Reading a minibinder interface with 5-formyltetrahydrofolate cyclo-ligase

The target, 5-formyltetrahydrofolate cyclo-ligase: MNIRQAIRQKRRDLSPQQRNNAQQIIYQKIEKHPALNQAENIAIFLSFDGEVDTKPIIEYLWQQNKSVYLPITHPFCKNHLLFLKYTTNTPLTKNHFGIFEPKLNVNNVIPFAQLDIVFTPLVAFDERGYRMGMGGGYYDRMLANYQQQQILPIGLAFACQKLAKIDNQPWDIKLPEIIYA

The starting binder, 70 residues long: MELTEREREFLEVFRRFVRKVRKRRLSEETREQYRQFYRLVMIQFFLGDPFGSLEDLEEMMRRFRERYLR

Co-folded model of the target and the binder:
């Protein structure tokens, strides 16, 4: 069992009580996050495979009148994502990873540089901010210029997903912040 | 509207693709997919704060051809 698979299993093995307790801490940190005062366009993800449940975060963001966007795999560029506006009326389909995603409608696509906050999924992370994803490099590619674009990427994780050190390449993107519990 | 040198280069590459598509007979279904593709190229490379490489544009065009223009 490789390390990606081992960490995903640890995350799946969290009890409902462990998950709920950690998620309440995470939600409180998000609700108090100063970047939300000015952020208008916020990308997030739908939880898959034991990830932190993002549904309460999405509902909170809607209550705060934020525009919420979900990723889809880019139909024409390998290892790229598009971000589509997500509302209660948005139709969802399953992608190749078994994750629900919005159906492509180009009228709902936000140019990536217009996002203010990008909540970023991960399998593992370290205290430096490096992460291990699902292996496609999608967020590394999308976030390559996040500082120039004034985008704030924020990882979401359970504490069990923390490693002492990620084996990163020099060009891998380091997240400025990971919210975990 | 004045175009940057980058925008001119990208537009020239994309216009060659557009001309090739115009010579094809397209079903209405494929024509709708082409309209969406065209808008996506404009969003990604020409509107707002455009980014991406010429290789990304060329990959997009190649994959559209493979999927819809046989």
């Amino acid at each position: 069992m490789n390390i990606r698979q081992a960490i995903r299993q640890k995350r799946r093995d969290l009890s409902p009580q462990q998950r709920n307790n950690a998620q309440q801490i995470i939600y409180q940190k998000i609700e108090k996050h100063p970047a939300l005062n000015q952020a208008e366009n916020i990308a997030i993800f739908l939880s898959f495979d034991g990830e932190v449940d993002t549904k309460p975060i999405i509902e909170y963001l809607w209550q705060q009148n934020k525009s919420v966007y979900l990723p889809i795999t880019h139909p024409f560029c390998k290892n790229h994502l598009l971000f589509l506006k997500y509302t209660t009326n948005t139709p969802l389909t399953k992608n190749h990873f078994g994750i629900f995603e919005p159906k492509l409608n180009v009228n709902n696509v936000i140019p990536f540089a217009q996002l203010d906050i990008v909540f970023t999924p991960l399998v593992a992370f370290d205290e430096r901010g490096y992460r291990m994803g699902m292996g496609g490099g999608y967020y590394d590619r999308m976030l390559a210029n996040y500082q120039q674009q004034q985008i704030l990427p924020i990882g979401l994780a359970f504490a069990c997903q923390k490693l002492a050190k990620i084996d990163n390449q020099p060009w891998d993107i380091k997240l400025p912040e990971i919210i975990y519990a | 509207m004045e175009l940057t040198e980058r925008e001119r280069e990208f537009l020239e590459v994309f216009r060659r693709f557009v001309r090739k598509v115009r010579k094809r007979r397209l079903s209405e279904e494929t024509r709708e997919q082409y309209r969406q593709f065209y808008r996506l190229v404009m969003i990604q490379f020409f509107l707002g704060d455009p980014f991406g490489s010429l290789e990304d544009l060329e990959e997009m065009m190649r994959r559209f051809r493979e999927r819809y223009l046989r």

The site includes a target loop bearing H74, P75, F76, C77, K78 and H80, the strand residue L82, and helical residues such as V106, F112, A113 and M142. The binder faces it with helix 2, helix 3 and the loop between them. All structures and effects here are computed, with no experimental confirmation. Each round is compared with the baseline, the best design so far.

Round 1. What happens when the binder takes F37M, F51L, E59K and R67K together?

Prediction: The modelled interface deteriorates sharply, leaving no reliable pose. In the baseline, F37 and R67 lie against target F76, F51 against F112 and M142, and E59 hydrogen-bonds to the K78 backbone. Removing rings or placing a lysine near K78 could hurt, but this round cannot separate the causes.

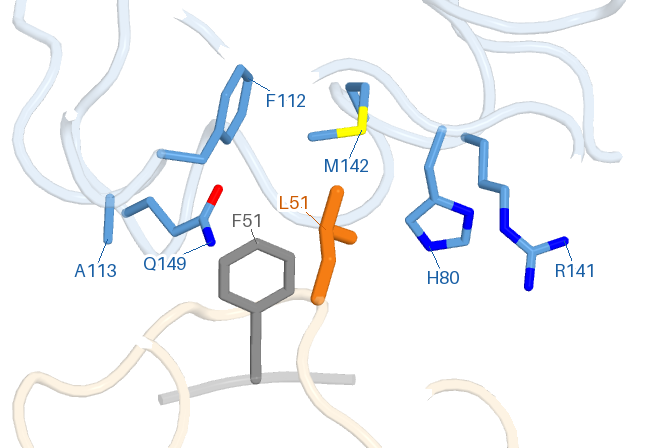
F51L is overlaid on the earlier pose near target F112 and M142, with the old side chain gray, the new one orange and target residues blue. Dashes in these pictures mark polar contacts in a single prediction; only those that persist from model to model count as bonds in the text.

Round 2. What does F37M, in helix 2, do alone?

Prediction: Predicted affinity decreases steeply, and the binder has no dependable placement. F37 rests against target F76, and flexible methionine probably cannot replace its flat aromatic face, despite also being hydrophobic.

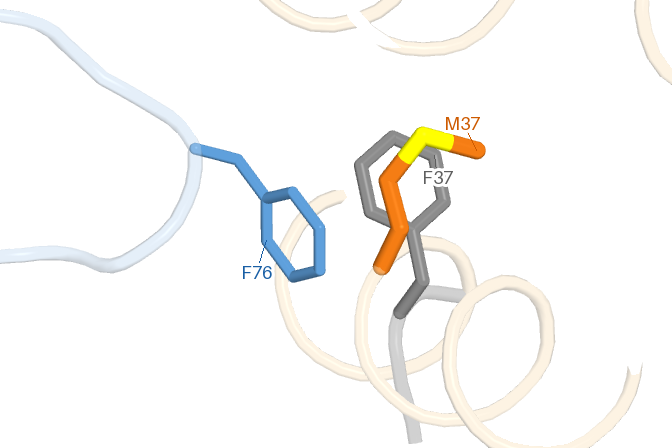
F37M is shown with target F76.

Round 3. How does the loop change F51D fare?

Prediction: The modelled interface holds about level, so the baseline stays. The packing of F51 on target F112 and M142 gives way to hydrogen bonds from the D51 side chain and backbone to H80. Binder L40 also trades H74 for V106. The polar contacts may offset the lost ring.

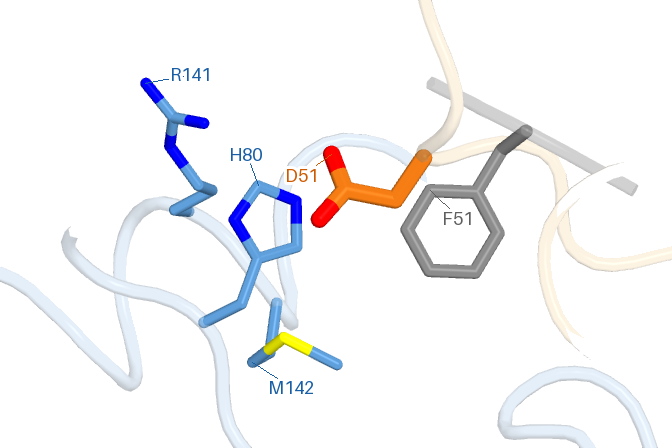
F51D appears near target H80, R141 and M142, with the old binder overlaid on the new pose.

Round 4. What follows from Q36E, D56E, E59D and R67Y?

Prediction: Predicted affinity decreases greatly, with no credible pose. Before, Q36 lies on target V106, D56 grazes C77 and H80, and E59 and R67 hydrogen-bond to the backbones of K78 and P75. Altered side-chain reach could disrupt those bonds, though no single change can be blamed.

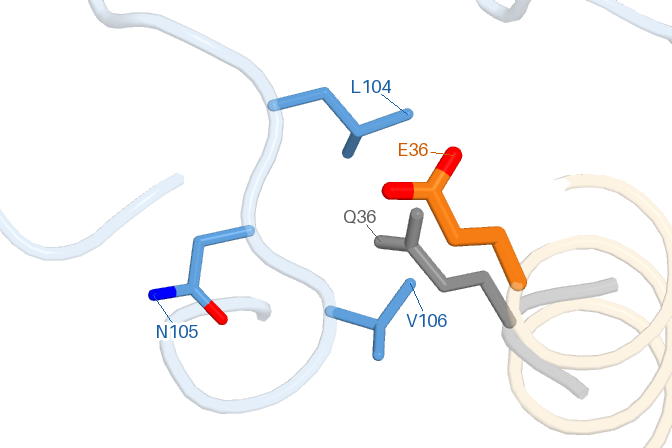
Q36E is shown beside target L104, N105 and V106.

Round 5. And Q36E by itself, in helix 2?

Prediction: The modelled interface deteriorates, though less than in round 4. E36 still contacts target V106, as glutamine does. Elsewhere, binder D49 gains a hydrogen bond to Q149 and F51 reaches H80, while L40 loses H74. A charge beside hydrophobic valine is a plausible cost.

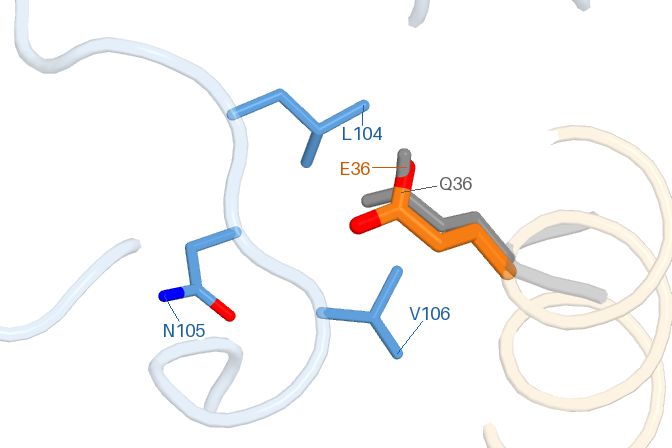
The lone Q36E change appears with target L104, N105 and V106.

Round 6. What do L40P, Q44H, M60I and R63I do together?

Prediction: Predicted affinity decreases heavily, and no trustworthy pose emerges. In the baseline, L40, M60 and R63 all press on target F76, and Q44 hydrogen-bonds to H74. Proline may well distort helix 2, but the other changes also disturb this cluster.

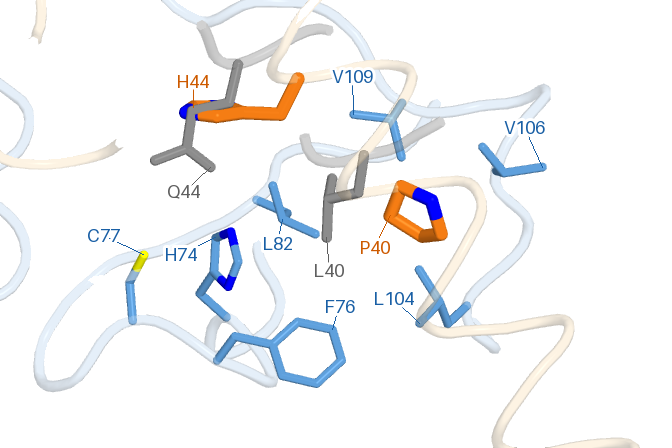
L40P and Q44H are shown among target residues including H74, F76 and L82.

Round 7. What is the effect of D56A in helix 3?

Prediction: The modelled interface deteriorates severely, and the pose becomes uncertain. D56 only brushes target C77 and H80, so its contacts do not explain the size of the loss. Its carboxylate may suit a neighbourhood containing H80 and positively charged R141.

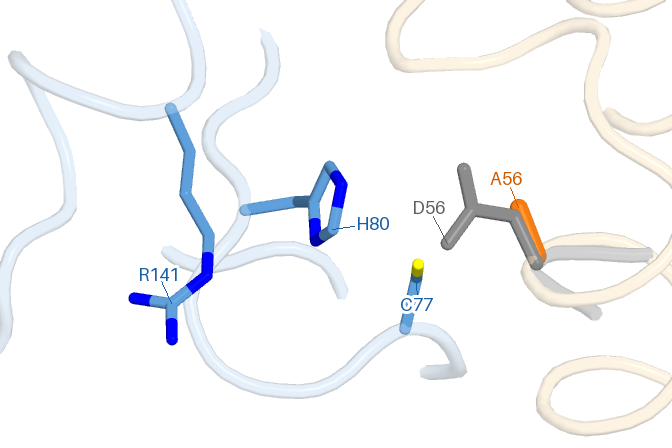
D56A is drawn with target C77, H80 and R141.

Round 8. How does the binder respond to L40W, D49V, F64L and Y68F?

Prediction: There is a large decrease in predicted affinity, with no settled pose. Originally, L40 nestles among target H74, F76 and L82, D49 meets A113, and F64 and Y68 flank F76. Tryptophan may crowd the site, or losing the F64 ring may loosen it; neither is isolated.

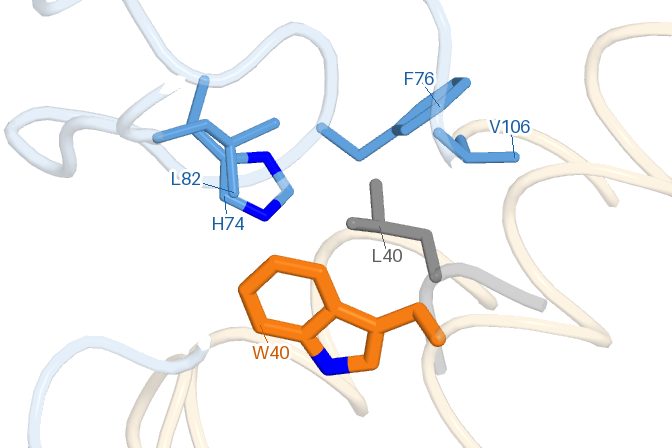
L40W is overlaid on the earlier pose with target H74, F76, L82 and V106.

Round 9. What comes of Q36I, D49L, F51S and R67L?

Prediction: The modelled interface improves, and all four changes enter the baseline. I36 keeps the contact with target V106, and L67 stays on F76 without arginine's hydrogen bond to the P75 backbone. L49 only skims A113, while S51 gives up F112 and M142 and grazes Q149. Binder L40 shifts from H74 to P75. Hydrophobic side chains plausibly suit V106 and F76, but the credit belongs to the set.

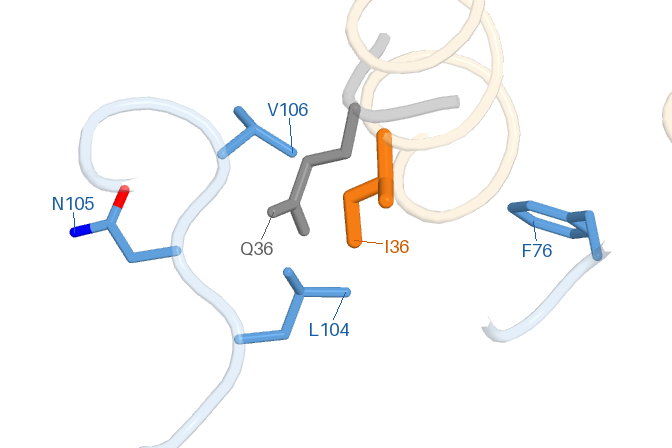
Q36I is shown with target F76, L104, N105 and V106.

Round 10. What does Q44F do in helix 2?

Prediction: Predicted affinity decreases markedly. Q44 hydrogen-bonds to target H74, whereas F44 finds no stable contact with the target. The polar amide seems to supply something that a larger, nonpolar ring cannot.

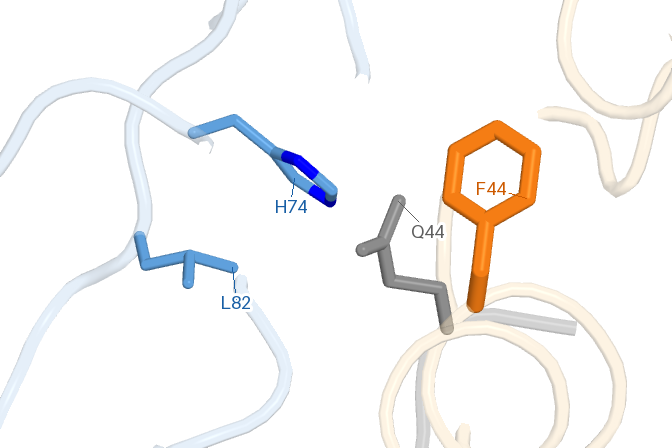
Q44F appears beside target H74 and L82.

Round 11. How does L47G, also in helix 2, turn out?

Prediction: Predicted affinity increases, and G47 joins the baseline. Neither leucine nor glycine consistently touches the target here, but binder D56 gains a hydrogen bond to target H80. Glycine may let the adjoining loop settle differently, which would be an indirect effect.

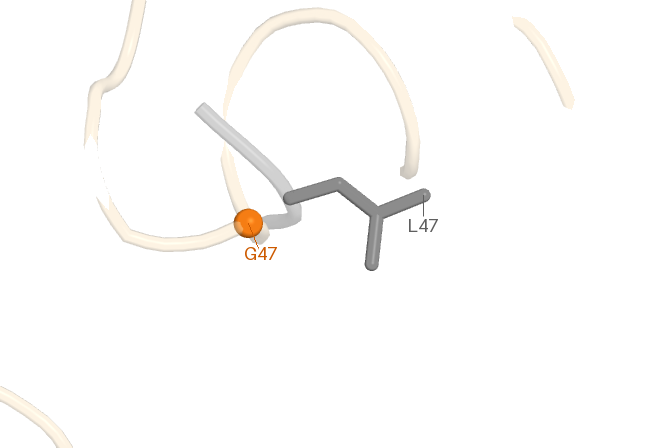
L47G is shown with no target residue close enough to draw.

Round 12. What happens with I36W, I43L, R63L and Y68L?

Prediction: The modelled interface deteriorates badly, and no convincing pose remains. In the baseline, I36 sits on target V106, I43 on V109 and P111, and R63 and Y68 on F76. The new residues are all hydrophobic, suggesting that shape matters too, though their separate effects are unknown.

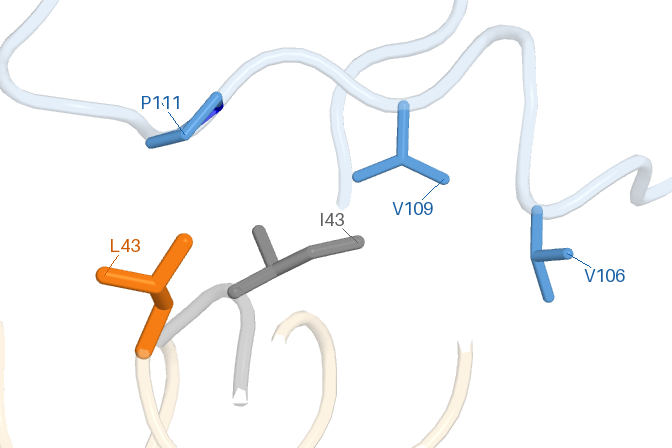
I43L is drawn with target V106, V109 and P111.

Round 13. What about L49V in the loop?

Prediction: Predicted affinity decreases sharply, without a reliable pose. L49 makes only slight contact with target A113, which hardly accounts for this. Valine branches close to the backbone and may restrict the loop's shape.

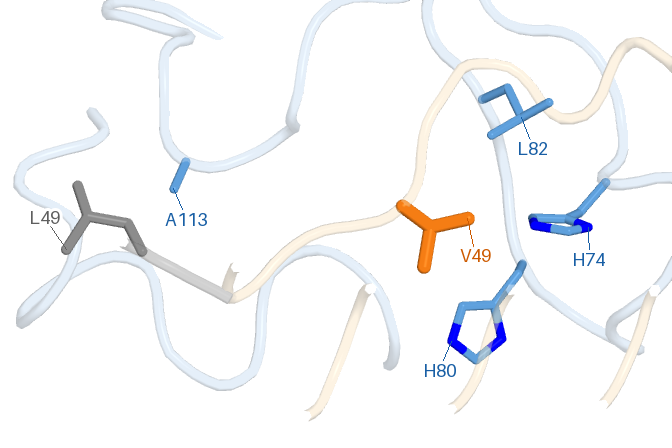
L49V is overlaid on the earlier pose near target H74, H80, L82 and A113.

Round 14. What results from F37I, R39A, L49Q and L67F?

Prediction: A major deterioration of the modelled interface leaves the placement unresolved. Beforehand, F37 and L67 contact target F76, L49 skims A113, and R39 lies on V106 while hydrogen-bonding to N107. Losing the F37 ring echoes round 2, but alanine also cannot make the R39 bond, so the cause is ambiguous.

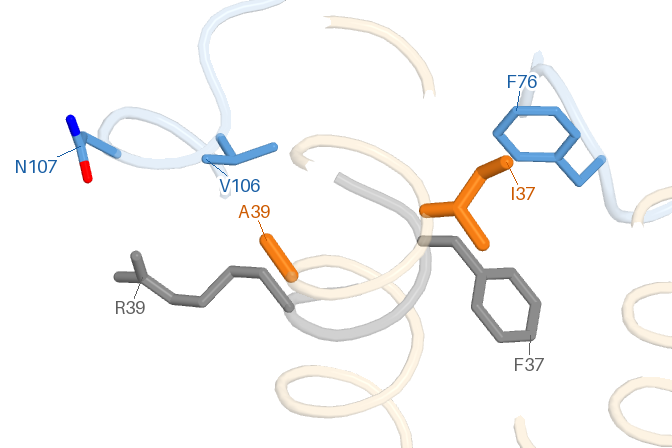
R39A and F37I are shown with target F76, V106 and N107.

Round 15. How does S51E fare in the loop?

Prediction: Predicted affinity decreases greatly, and no pose is well supported. S51 lightly touches target A113 and Q149, offering little explanation. Aspartate is tolerated here in round 3, so charge alone is an unlikely answer; glutamate's length or the since-altered loop may matter.

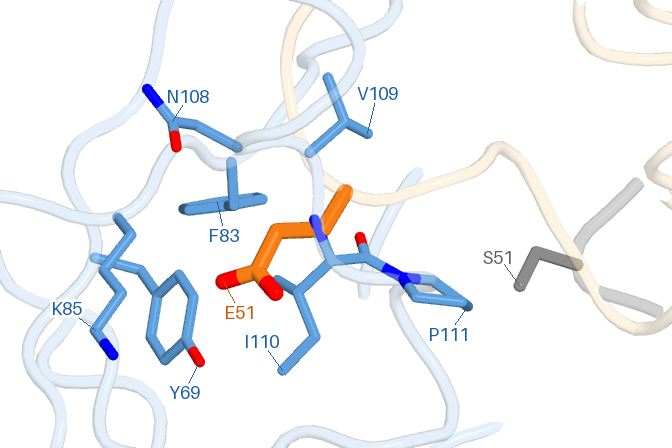
S51E is overlaid on the earlier pose, with target residues including F83, K85 and P111.

Round 16. What does E58Y do in helix 3?

Prediction: The modelled interface improves, and Y58 is kept. Neither the old nor the new side chain has a lasting target contact, but binder D56 now packs against target C77 and H80. A subtle repositioning of helix 3 is possible, though the contacts do not establish why.

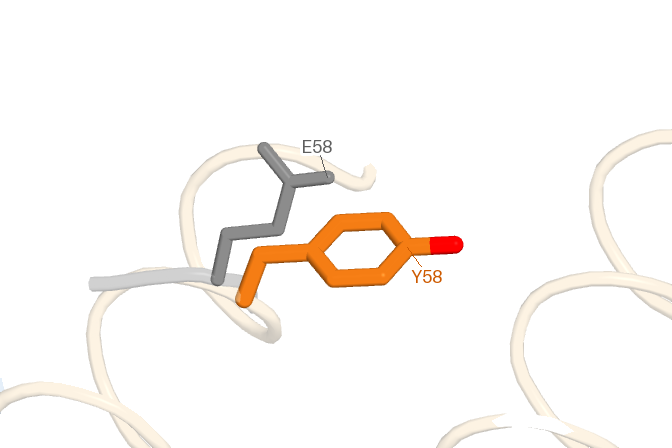
E58Y is shown with no target residue near enough to draw.

The best design overall comes from round 16 and carries Q36I, L47G, D49L, F51S, E58Y and R67L. Its modelled interface is confident, and its predicted affinity is far above that of the start.

Its sequence: MELTEREREFLEVFRRFVRKVRKRRLSEETREQYRIFYRLVMIQFFGGLPSGSLEDLYEMMRRFRELYLR

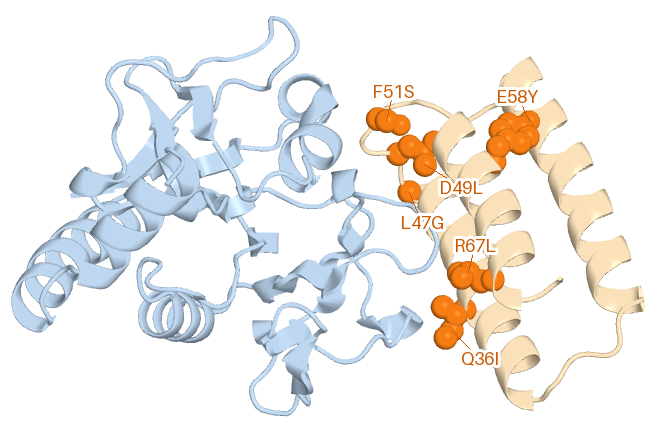
The final complex has the target in pale blue, the binder in pale orange and the changed side chains as orange spheres.

What does this target want from a binder? The predictions favor enclosing target F76 with binder F37, L40, M60, R63, F64 and Y68, with the clearest evidence for an aromatic ring at 37. They also favor hydrophobic side chains at 36, 40 and 43 over target V106, V109 and P111.

Polar contacts border this core in the final model: binder Q44 hydrogen-bonds to target H74, D56 to H80, R39 to N107 and E59 to the K78 backbone. Single changes support keeping the amide at 44 and the aspartate at 56. In the loop, the backbone of L49 bonds to target Q149 and those of P50 and S51 to N145, while P50 covers F112 and M142. Leucine at 49 and serine at 51 suit this arrangement, and G47 and Y58 appear to help indirectly.

The predictions disfavor methionine at 37, glutamate at 36 or 51, phenylalanine at 44, valine at 49 and alanine at 56. They also advise against treating a lightly contacting residue as free to change.